Client: The target is a tetratricopeptide repeat protein from Methanomicrobiales, possibly one domain of it: MEKYLDDYIARMRTHYPRFPSGTAHEIASAFLAFKFGLYENAVRECAHALSLVPDSPTNAALKKALAIVQANAEDRNNSKVTPDLSVAFTPEERMFVAINLPADKIEDPGTLELDNALILIYVVALITSSDDEEMLEEHRRMIVRMLTDYKKAMGME

My starting minibinder is: MSPEQEREEREIMRKVRRALRRLQRAVERGESEERVYRLFFKLFSLMYRAHNLGVSREDMRELAETFFAMAEAMRELERQRQ

Folding the sequences together gives this model.
Amino acid sequence: MEKYLDDYIARMRTHYPRFPSGTAHEIASAFLAFKFGLYENAVRECAHALSLVPDSPTNAALKKALAIVQANAEDRNNSKVTPDLSVAFTPEERMFVAINLPADKIEDPGTLELDNALILIYVVALITSSDDEEMLEEHRRMIVRMLTDYKKAMGME
Amino acid sequence: MSPEQEREEREIMRKVRRALRRLQRAVERGESEERVYRLFFKLFSLMYRAHNLGVSREDMRELAETFFAMAEAMRELERQRQ
């Protein structure tokens, strides 16, 4: 797990440009709001992050991930029903996420929806906050926990 | 809940409150953007750790609301600098 995580972070740092701190802040805030169940805040933070992240092929997966999290937060904020996401990853986006995640832990690209979107936006937030060794280790632990929770939810142990 | 778990929760909440106050002061004093965002991400890590320890929802909601009010303030400052 930890070696896959280190490789994943390195590939993400190669793929994504360094965002301005304000953009990184909104991405991190979107993730945190969703994880805390503050869905109205999550909708707003995702909207802000989407407005700041440039439209480009490089950012397509990130913008899709933010949109998926936003849609899920909006649905949860307005309703108890949990329909599946309305925004699907393209084959290229699925390839990117699948290559950059532990493939032996997340097996079916058709399940690359909310949990993968959360992992993606969190890792992007991590690569922009890597100046503090203690903070880096804390974020690594949180990513491992997210991957573990994803496996448990999918019954993959 | 064990006494050890209860102590751990109190300790993490102390750290969260201190980190939030540090961030508030840094924003009020107009400290560097780098310093402000470093404190933000430290607070972010601590709040997520507190969440995973299962600290009360009421305690976390109050701090989270303050945190997101701070996030709005930081966004406004960024807008004014451009």

Where do they meet?

Consultant: The binder's second and third helices lie against a mostly helical site. The target offers a nonpolar patch around Ala28, Phe31, Leu32, Phe36 and Tyr122, with His25, His139 and Glu45 nearby. Every structure and verdict here is a model's computed view of the interface, with no laboratory measurement behind it.

Client: What does Tyr37→Ser do? That second-helix tyrosine rests on the target's Ser21, Gly22 and His25.

Consultant: The variant comes out ahead in the prediction and becomes the working design. Ser37 hydrogen-bonds to target His25, so a small polar group may suit this spot better than a bulky ring.

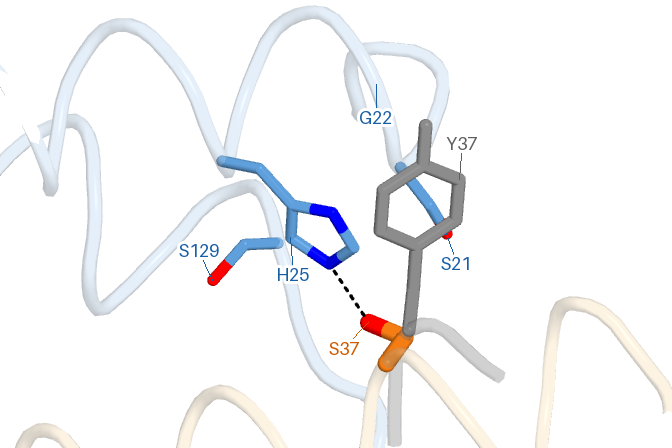
Tyr37→Ser beside target Ser21, Gly22 and His25, with the old side chain gray, the new one orange and target residues blue. These views use one predicted model apiece and draw its polar contacts as dashes; only those that persist from model to model count as bonds in the text.

Client: How about Phe40→Leu with Ala64→Glu? Phe40 touches target His25, and Ala64, on the third helix, touches target Phe36.

Consultant: By the model, this variant is far less likely to bind, and it has no reliable placement. Losing a flat ring could hurt, as could putting a charge beside Phe36.

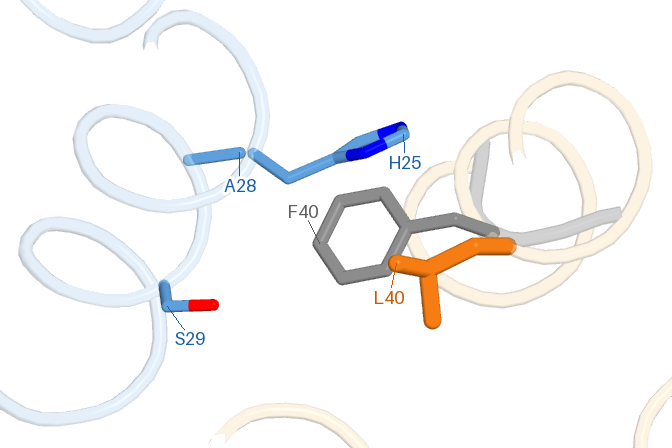
Phe40→Leu near target His25, Ala28 and Ser29.

Client: And Phe44→Tyr alone? The ring sits among the target's Ala28, Phe31, Leu32, Tyr122 and His139.

Consultant: It comes out behind in the prediction, with the pose uncertain. Tyrosine adds only a hydroxyl, which may be hard to accommodate in such greasy surroundings.

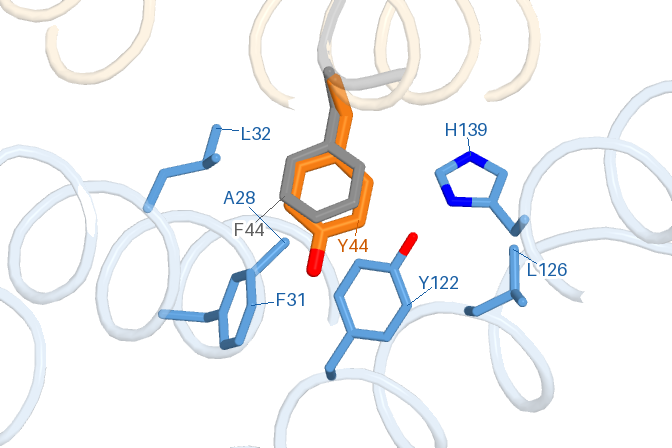
Phe44→Tyr among target Ala28, Phe31, Leu32 and Tyr122.

Client: Take Lys42→Val with Phe68→Asn. Lys42 grazes target Met135, while Phe68 lies on the target's Ser29, Ala33, Leu38, Asn41 and Glu45.

Consultant: Binding is less likely, by the model, and no dependable pose emerges. Asparagine probably cannot cover the surface that Phe68 does, though the valine may contribute too.

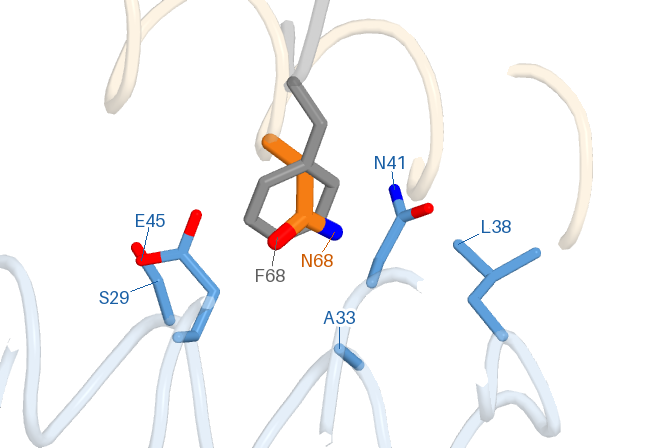
Phe68→Asn near target Ser29, Ala33, Leu38, Asn41 and Glu45.

Client: What about Glu33→Lys with Phe40→His? They currently touch the target's Ser21 and His25, respectively.

Consultant: The prediction puts this far behind, without a trustworthy pose. One swap reverses a charge and the other makes a nonpolar ring polar, and their effects cannot be separated.

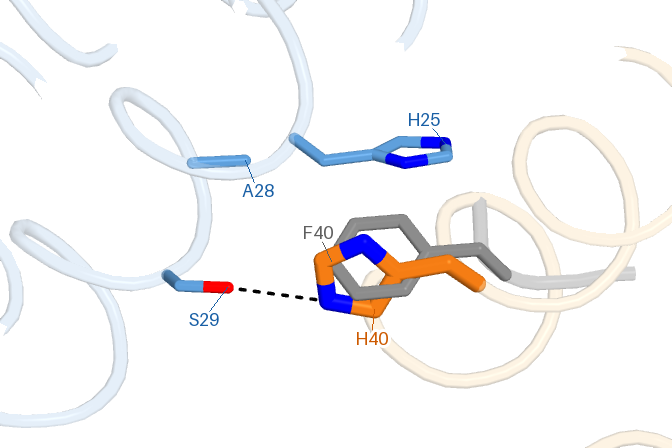
Phe40→His near target His25, Ala28 and Ser29.

Client: Suppose Glu33→Arg accompanies Phe44→His. Glu33 is beside target Ser21, and Phe44 is in the nonpolar patch.

Consultant: That variant is much less likely to bind, by the model, which cannot place it with confidence. As with tyrosine, polarity at 44 is a plausible cause, but so is the charge reversal.

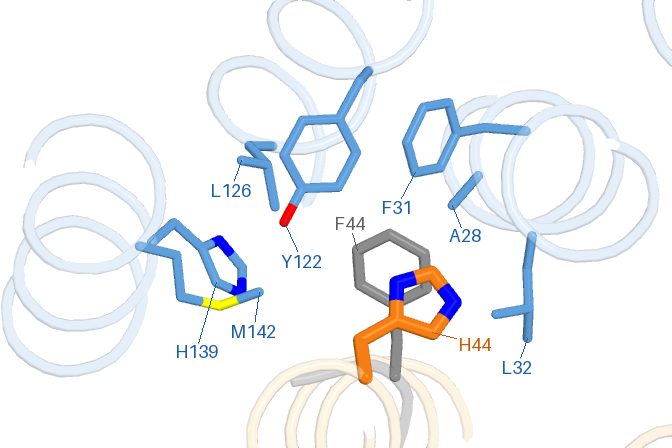
Phe44→His among target Phe31, Leu32, Tyr122 and His139.

Client: What happens with Arg61→Gln, where the third helix meets the target's loop residue Leu38?

Consultant: It comes out about level in the prediction, so the working design keeps arginine. Glutamine touches Leu38 too, suggesting that this contact needs no positive charge.

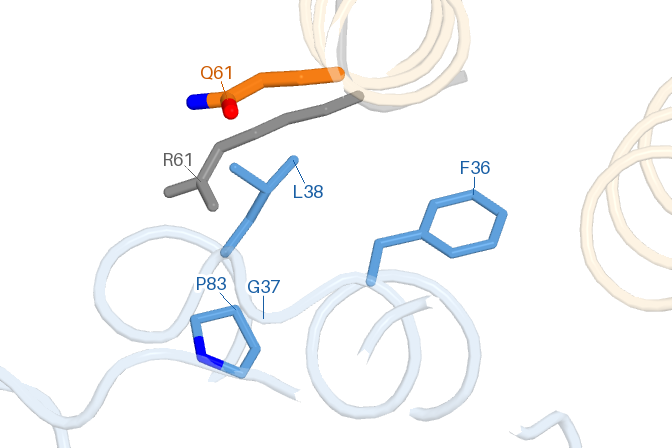
Arg61→Gln near target Phe36, Gly37 and Leu38.

Client: Consider His51→Tyr with Ala71→Thr. His51 leans on target Phe36, and Ala71 has no consistent partner.

Consultant: This comes out far ahead in the prediction, and both swaps enter the working design. Tyr51 lies against the target's Lys35 and Phe36 and hydrogen-bonds to the Lys35 backbone. Thr71 only brushes the target's Glu26, Ser29 and Glu45, while binder Tyr48 picks up target Lys35. Tyrosine's longer reach is an appealing explanation, but neither swap is tested alone.

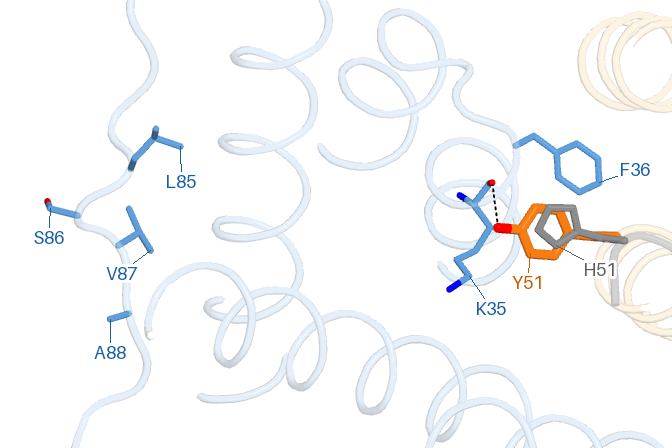
His51→Tyr beside target Lys35 and Phe36.

Client: And Arg75→Glu? This third-helix arginine forms salt bridges with the target's Glu26 and Glu45 and touches its His48.

Consultant: The model makes binding far less likely. Glu75 hydrogen-bonds to target His48, but it puts a negative charge near both glutamates. Repulsion replacing attraction probably outweighs the new bond.

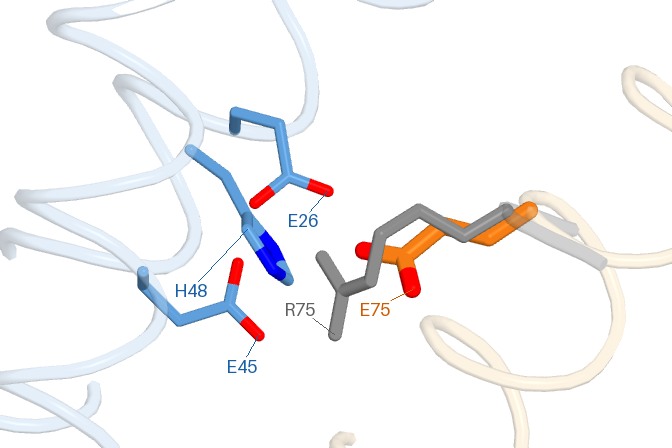
Arg75→Glu facing target Glu26, Glu45 and His48.

Client: What if Phe40→Ile joins Phe44→Tyr? Phe40 covers the target's His25 and Ala28, next to Phe44 in the nonpolar patch.

Consultant: The pair falls far behind in the prediction and has no convincing pose. Tyr44 already fares worse alone, and branched isoleucine may be a poor substitute for the neighboring flat ring.

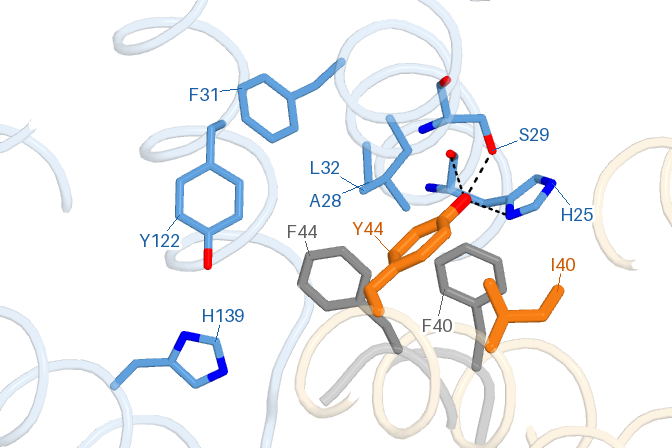
Phe40→Ile and Phe44→Tyr near target His25, Ala28, Phe31, Leu32 and Tyr122.

Client: How do Ser45→His and Glu78→His fare? Ser45 now just skims the target's Glu138, His139 and Met142, and Glu78 makes no lasting contact.

Consultant: By the model, the variant is far more likely to bind, so the working design takes both. His45 packs against the target's Leu126, His139 and Met142 and hydrogen-bonds to His139. His78 reaches target Gly22. Binder Phe41 gains target Leu126 and His139, and binder Arg38 gains target Met135, though some other packing is lost. Histidine may fill space that serine leaves open, but the credit belongs to the pair.

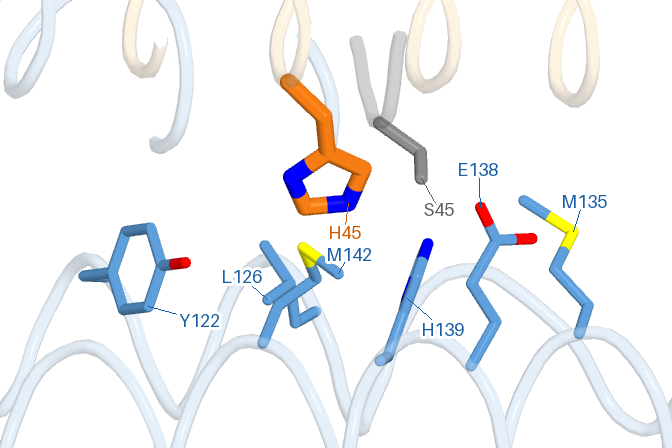
Ser45→His among target Leu126, His139 and Met142.

Client: What about Tyr48→Arg with Met70→Gln? Tyr48 spans the target's Phe31, Leu32, Lys35 and Tyr122, while Met70 lightly touches its Ser29 and Leu32.

Consultant: They land well behind in the prediction. Arg48 retains only Tyr122, Gln70 has no stable contact, and binder His45 loses target His139. A flexible, charged side chain probably covers this patch poorly, although the glutamine could share the blame.

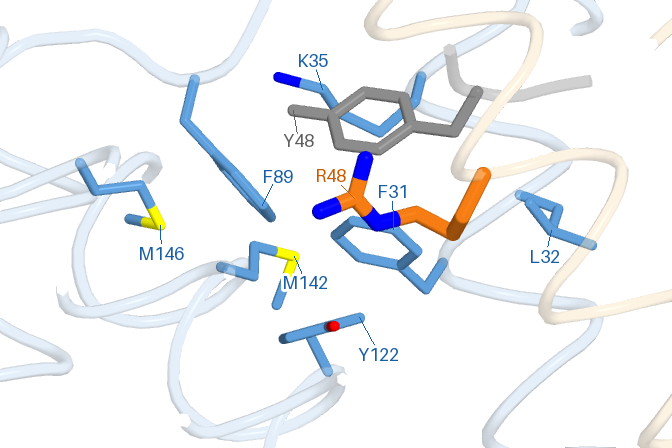
Tyr48→Arg near target Phe31, Leu32, Lys35 and Tyr122.

Client: Take Arg38→Phe with Leu63→Met. The binder's Arg38 rests on target Met135, and Leu63 on target Phe36.

Consultant: Binding becomes much less likely, by the model. Both new residues keep those partners, while binder Phe41 loses target Met135 and binder Arg49 sits near the like charge of target Arg145. The swaps' own contacts do not explain so large a drop.

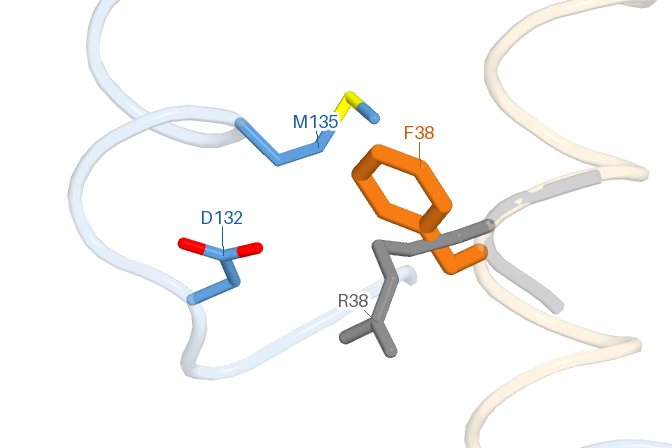
Arg38→Phe near target Asp132 and Met135.

Client: And Glu33→Asp with Tyr48→Ala? Glu33 hydrogen-bonds to target Ser21, and Tyr48 stretches from target Phe31 to Tyr122.

Consultant: The variant trails by a wide margin in the prediction, and the pose shifts. Asp33 loses Ser21, Ala48 keeps only Tyr122, and binder Phe41 leaves the target's Ala28 and Leu126. Both side chains are shorter, so lost reach may matter at either position.

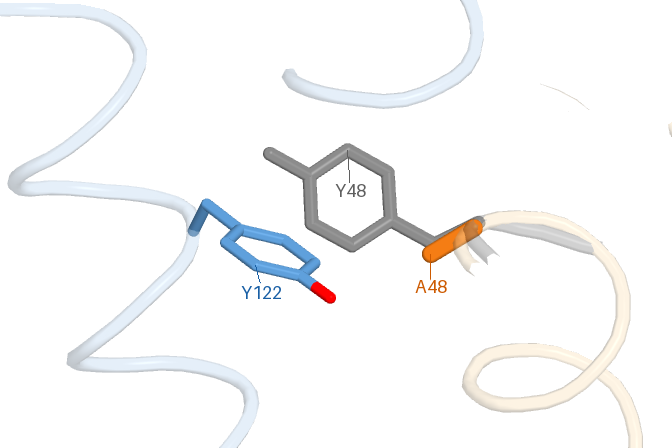
Tyr48→Ala near target Tyr122, with the old binder laid onto the new pose.

Client: Consider Ser37→Asn with His45→Phe. Ser37 hydrogen-bonds to target His25, and His45 bonds to target His139 while touching Leu126 and Met142.

Consultant: By the model, this is far less likely to bind. Asn37 preserves the His25 bond. Phe45 touches the target's Glu138, His139 and Met142, but loses Leu126 and cannot make the hydrogen bond. That makes position 45 the likelier cause, without isolating it.

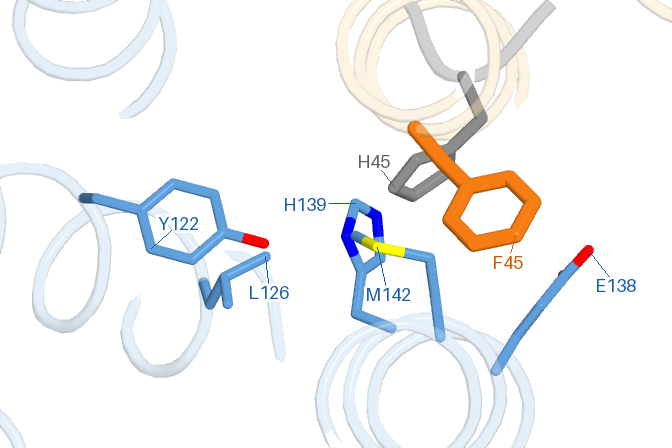
His45→Phe near target Leu126, Glu138, His139 and Met142.

Client: What does His45→Trp do by itself, at that same spot against the target's Leu126, His139 and Met142?

Consultant: It comes out far behind in the prediction. Trp45 packs broadly, reaching the target's Tyr122, Ala125 and Met135, and hydrogen-bonds to Ser129 instead of His139. However, the pose moves, and binder Phe41 loses target Leu126 and Met135. The bigger ring seems to gain its contacts at its neighbor's expense.

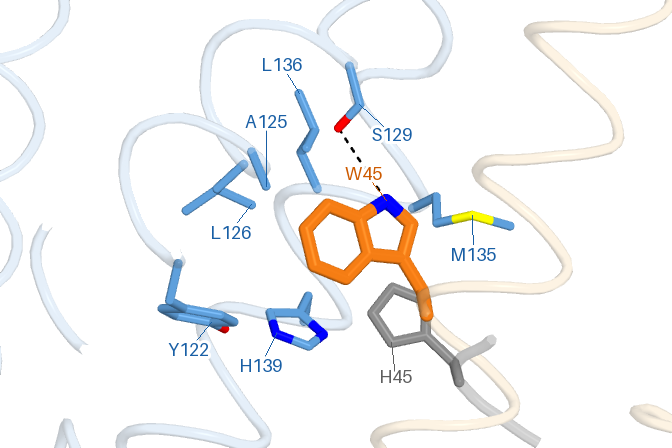
His45→Trp among target Tyr122, Leu126, Ser129, Met135 and His139.

Client: How about His45→Val with Tyr48→Ser? One ring bonds to target His139, and the other covers target Phe31, Leu32, Lys35 and Tyr122.

Consultant: The model rates binding as much less likely. Val45 touches only His139, with no hydrogen bond, and Ser48 makes just glancing contacts. Removing both rings probably leaves this stretch of the interface underfilled.

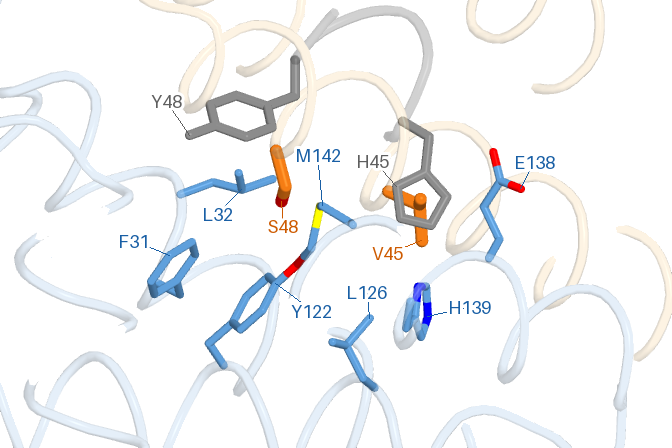
His45→Val and Tyr48→Ser near target Phe31, Leu32, Tyr122 and His139.

Client: Suppose Phe44→Tyr comes with Leu63→Ala. Phe44 contacts the target's Ala28, Phe31, Leu32 and Tyr122, and Leu63 its Phe36.

Consultant: The prediction leaves this far behind. Tyr44 keeps those partners and adds target Leu126, but Ala63 loses Phe36, and binder Tyr51 loses its backbone hydrogen bond. The hydroxyl may again be unwelcome, and thinner packing around Phe36 could add to the cost.

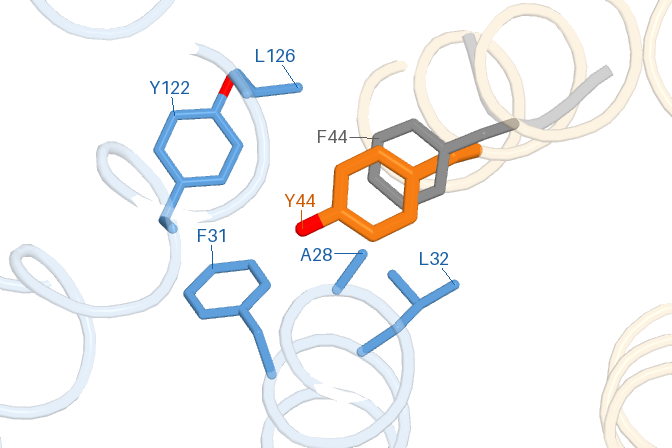
Phe44→Tyr among target Ala28, Phe31, Leu32, Tyr122 and Leu126.

Client: And Glu33→Ala with Phe40→Tyr? Glu33 bonds to target Ser21, while Phe40 lies on target His25 and Ala28.

Consultant: This variant is far less likely to bind, by the model. Ala33 loses Ser21. Tyr40 keeps His25 and hydrogen-bonds to target Ser29 but gives up Ala28, and binder Phe41 loses target Leu126 and His139. The new bond apparently cannot offset the losses, whichever swap causes them.

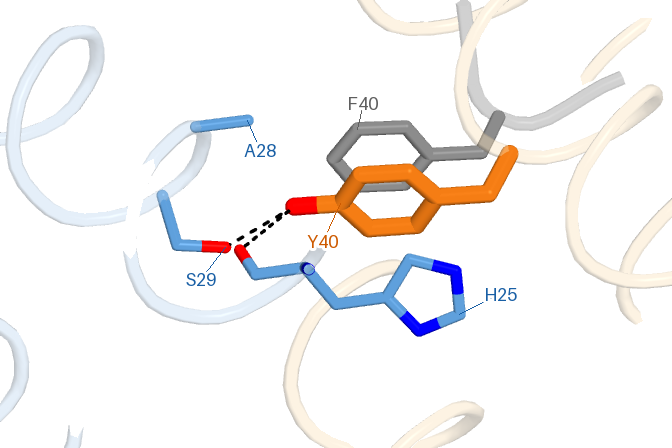
Phe40→Tyr near target His25, Ala28 and Ser29.

Client: Which design is best overall?

Consultant: The working design carrying Tyr37→Ser, His51→Tyr, Ala71→Thr, Ser45→His and Glu78→His. It comes out far ahead of the start in the prediction, with a confidently modelled interface. Its sequence is: MSPEQEREEREIMRKVRRALRRLQRAVERGESEERVSRLFFKLFHLMYRAYNLGVSREDMRELAETFFAMTEAMRELHRQRQ

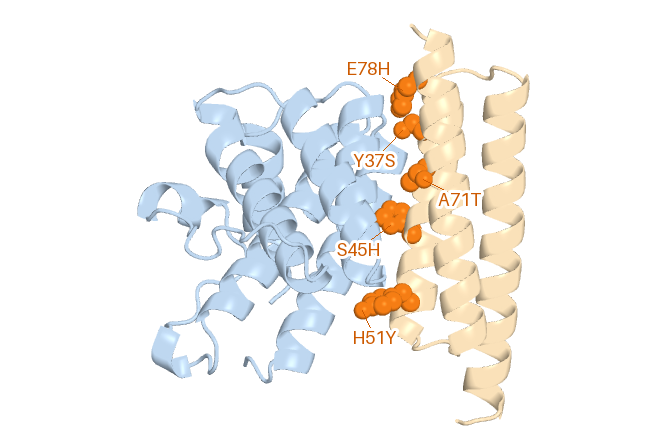
The final complex, with the target pale blue, the binder pale orange and side chains that differ from the start as orange spheres.

Client: So what does this target want from a binder?

Consultant: The predictions favor an aromatic face on the second helix: Phe40, Phe41, Phe44 and Tyr48, covering the target from His25 and Ala28 across to Phe31, Leu32 and Tyr122. The evidence is most direct for Phe44, since Phe41 is never swapped and positions 40 and 48 change only in pairs. On the third helix, they favor keeping nonpolar Leu63, Phe67 and Phe68 around the target's Phe36 and Leu38.

Around that core, the model prefers well-sized polar partners: Ser37 for target His25, His45 for target His139, Tyr51 for the target's Lys35 backbone, and probably Glu33 for target Ser21. It also favors positive Arg75 near the target's Glu26 and Glu45, while position 61 tolerates glutamine.

The predictions argue against a negative charge at 75, added polarity at 44, an oversized ring at 45 and shrinking the central aromatics. An extra contact or hydrogen bond is not enough when the surrounding packing suffers.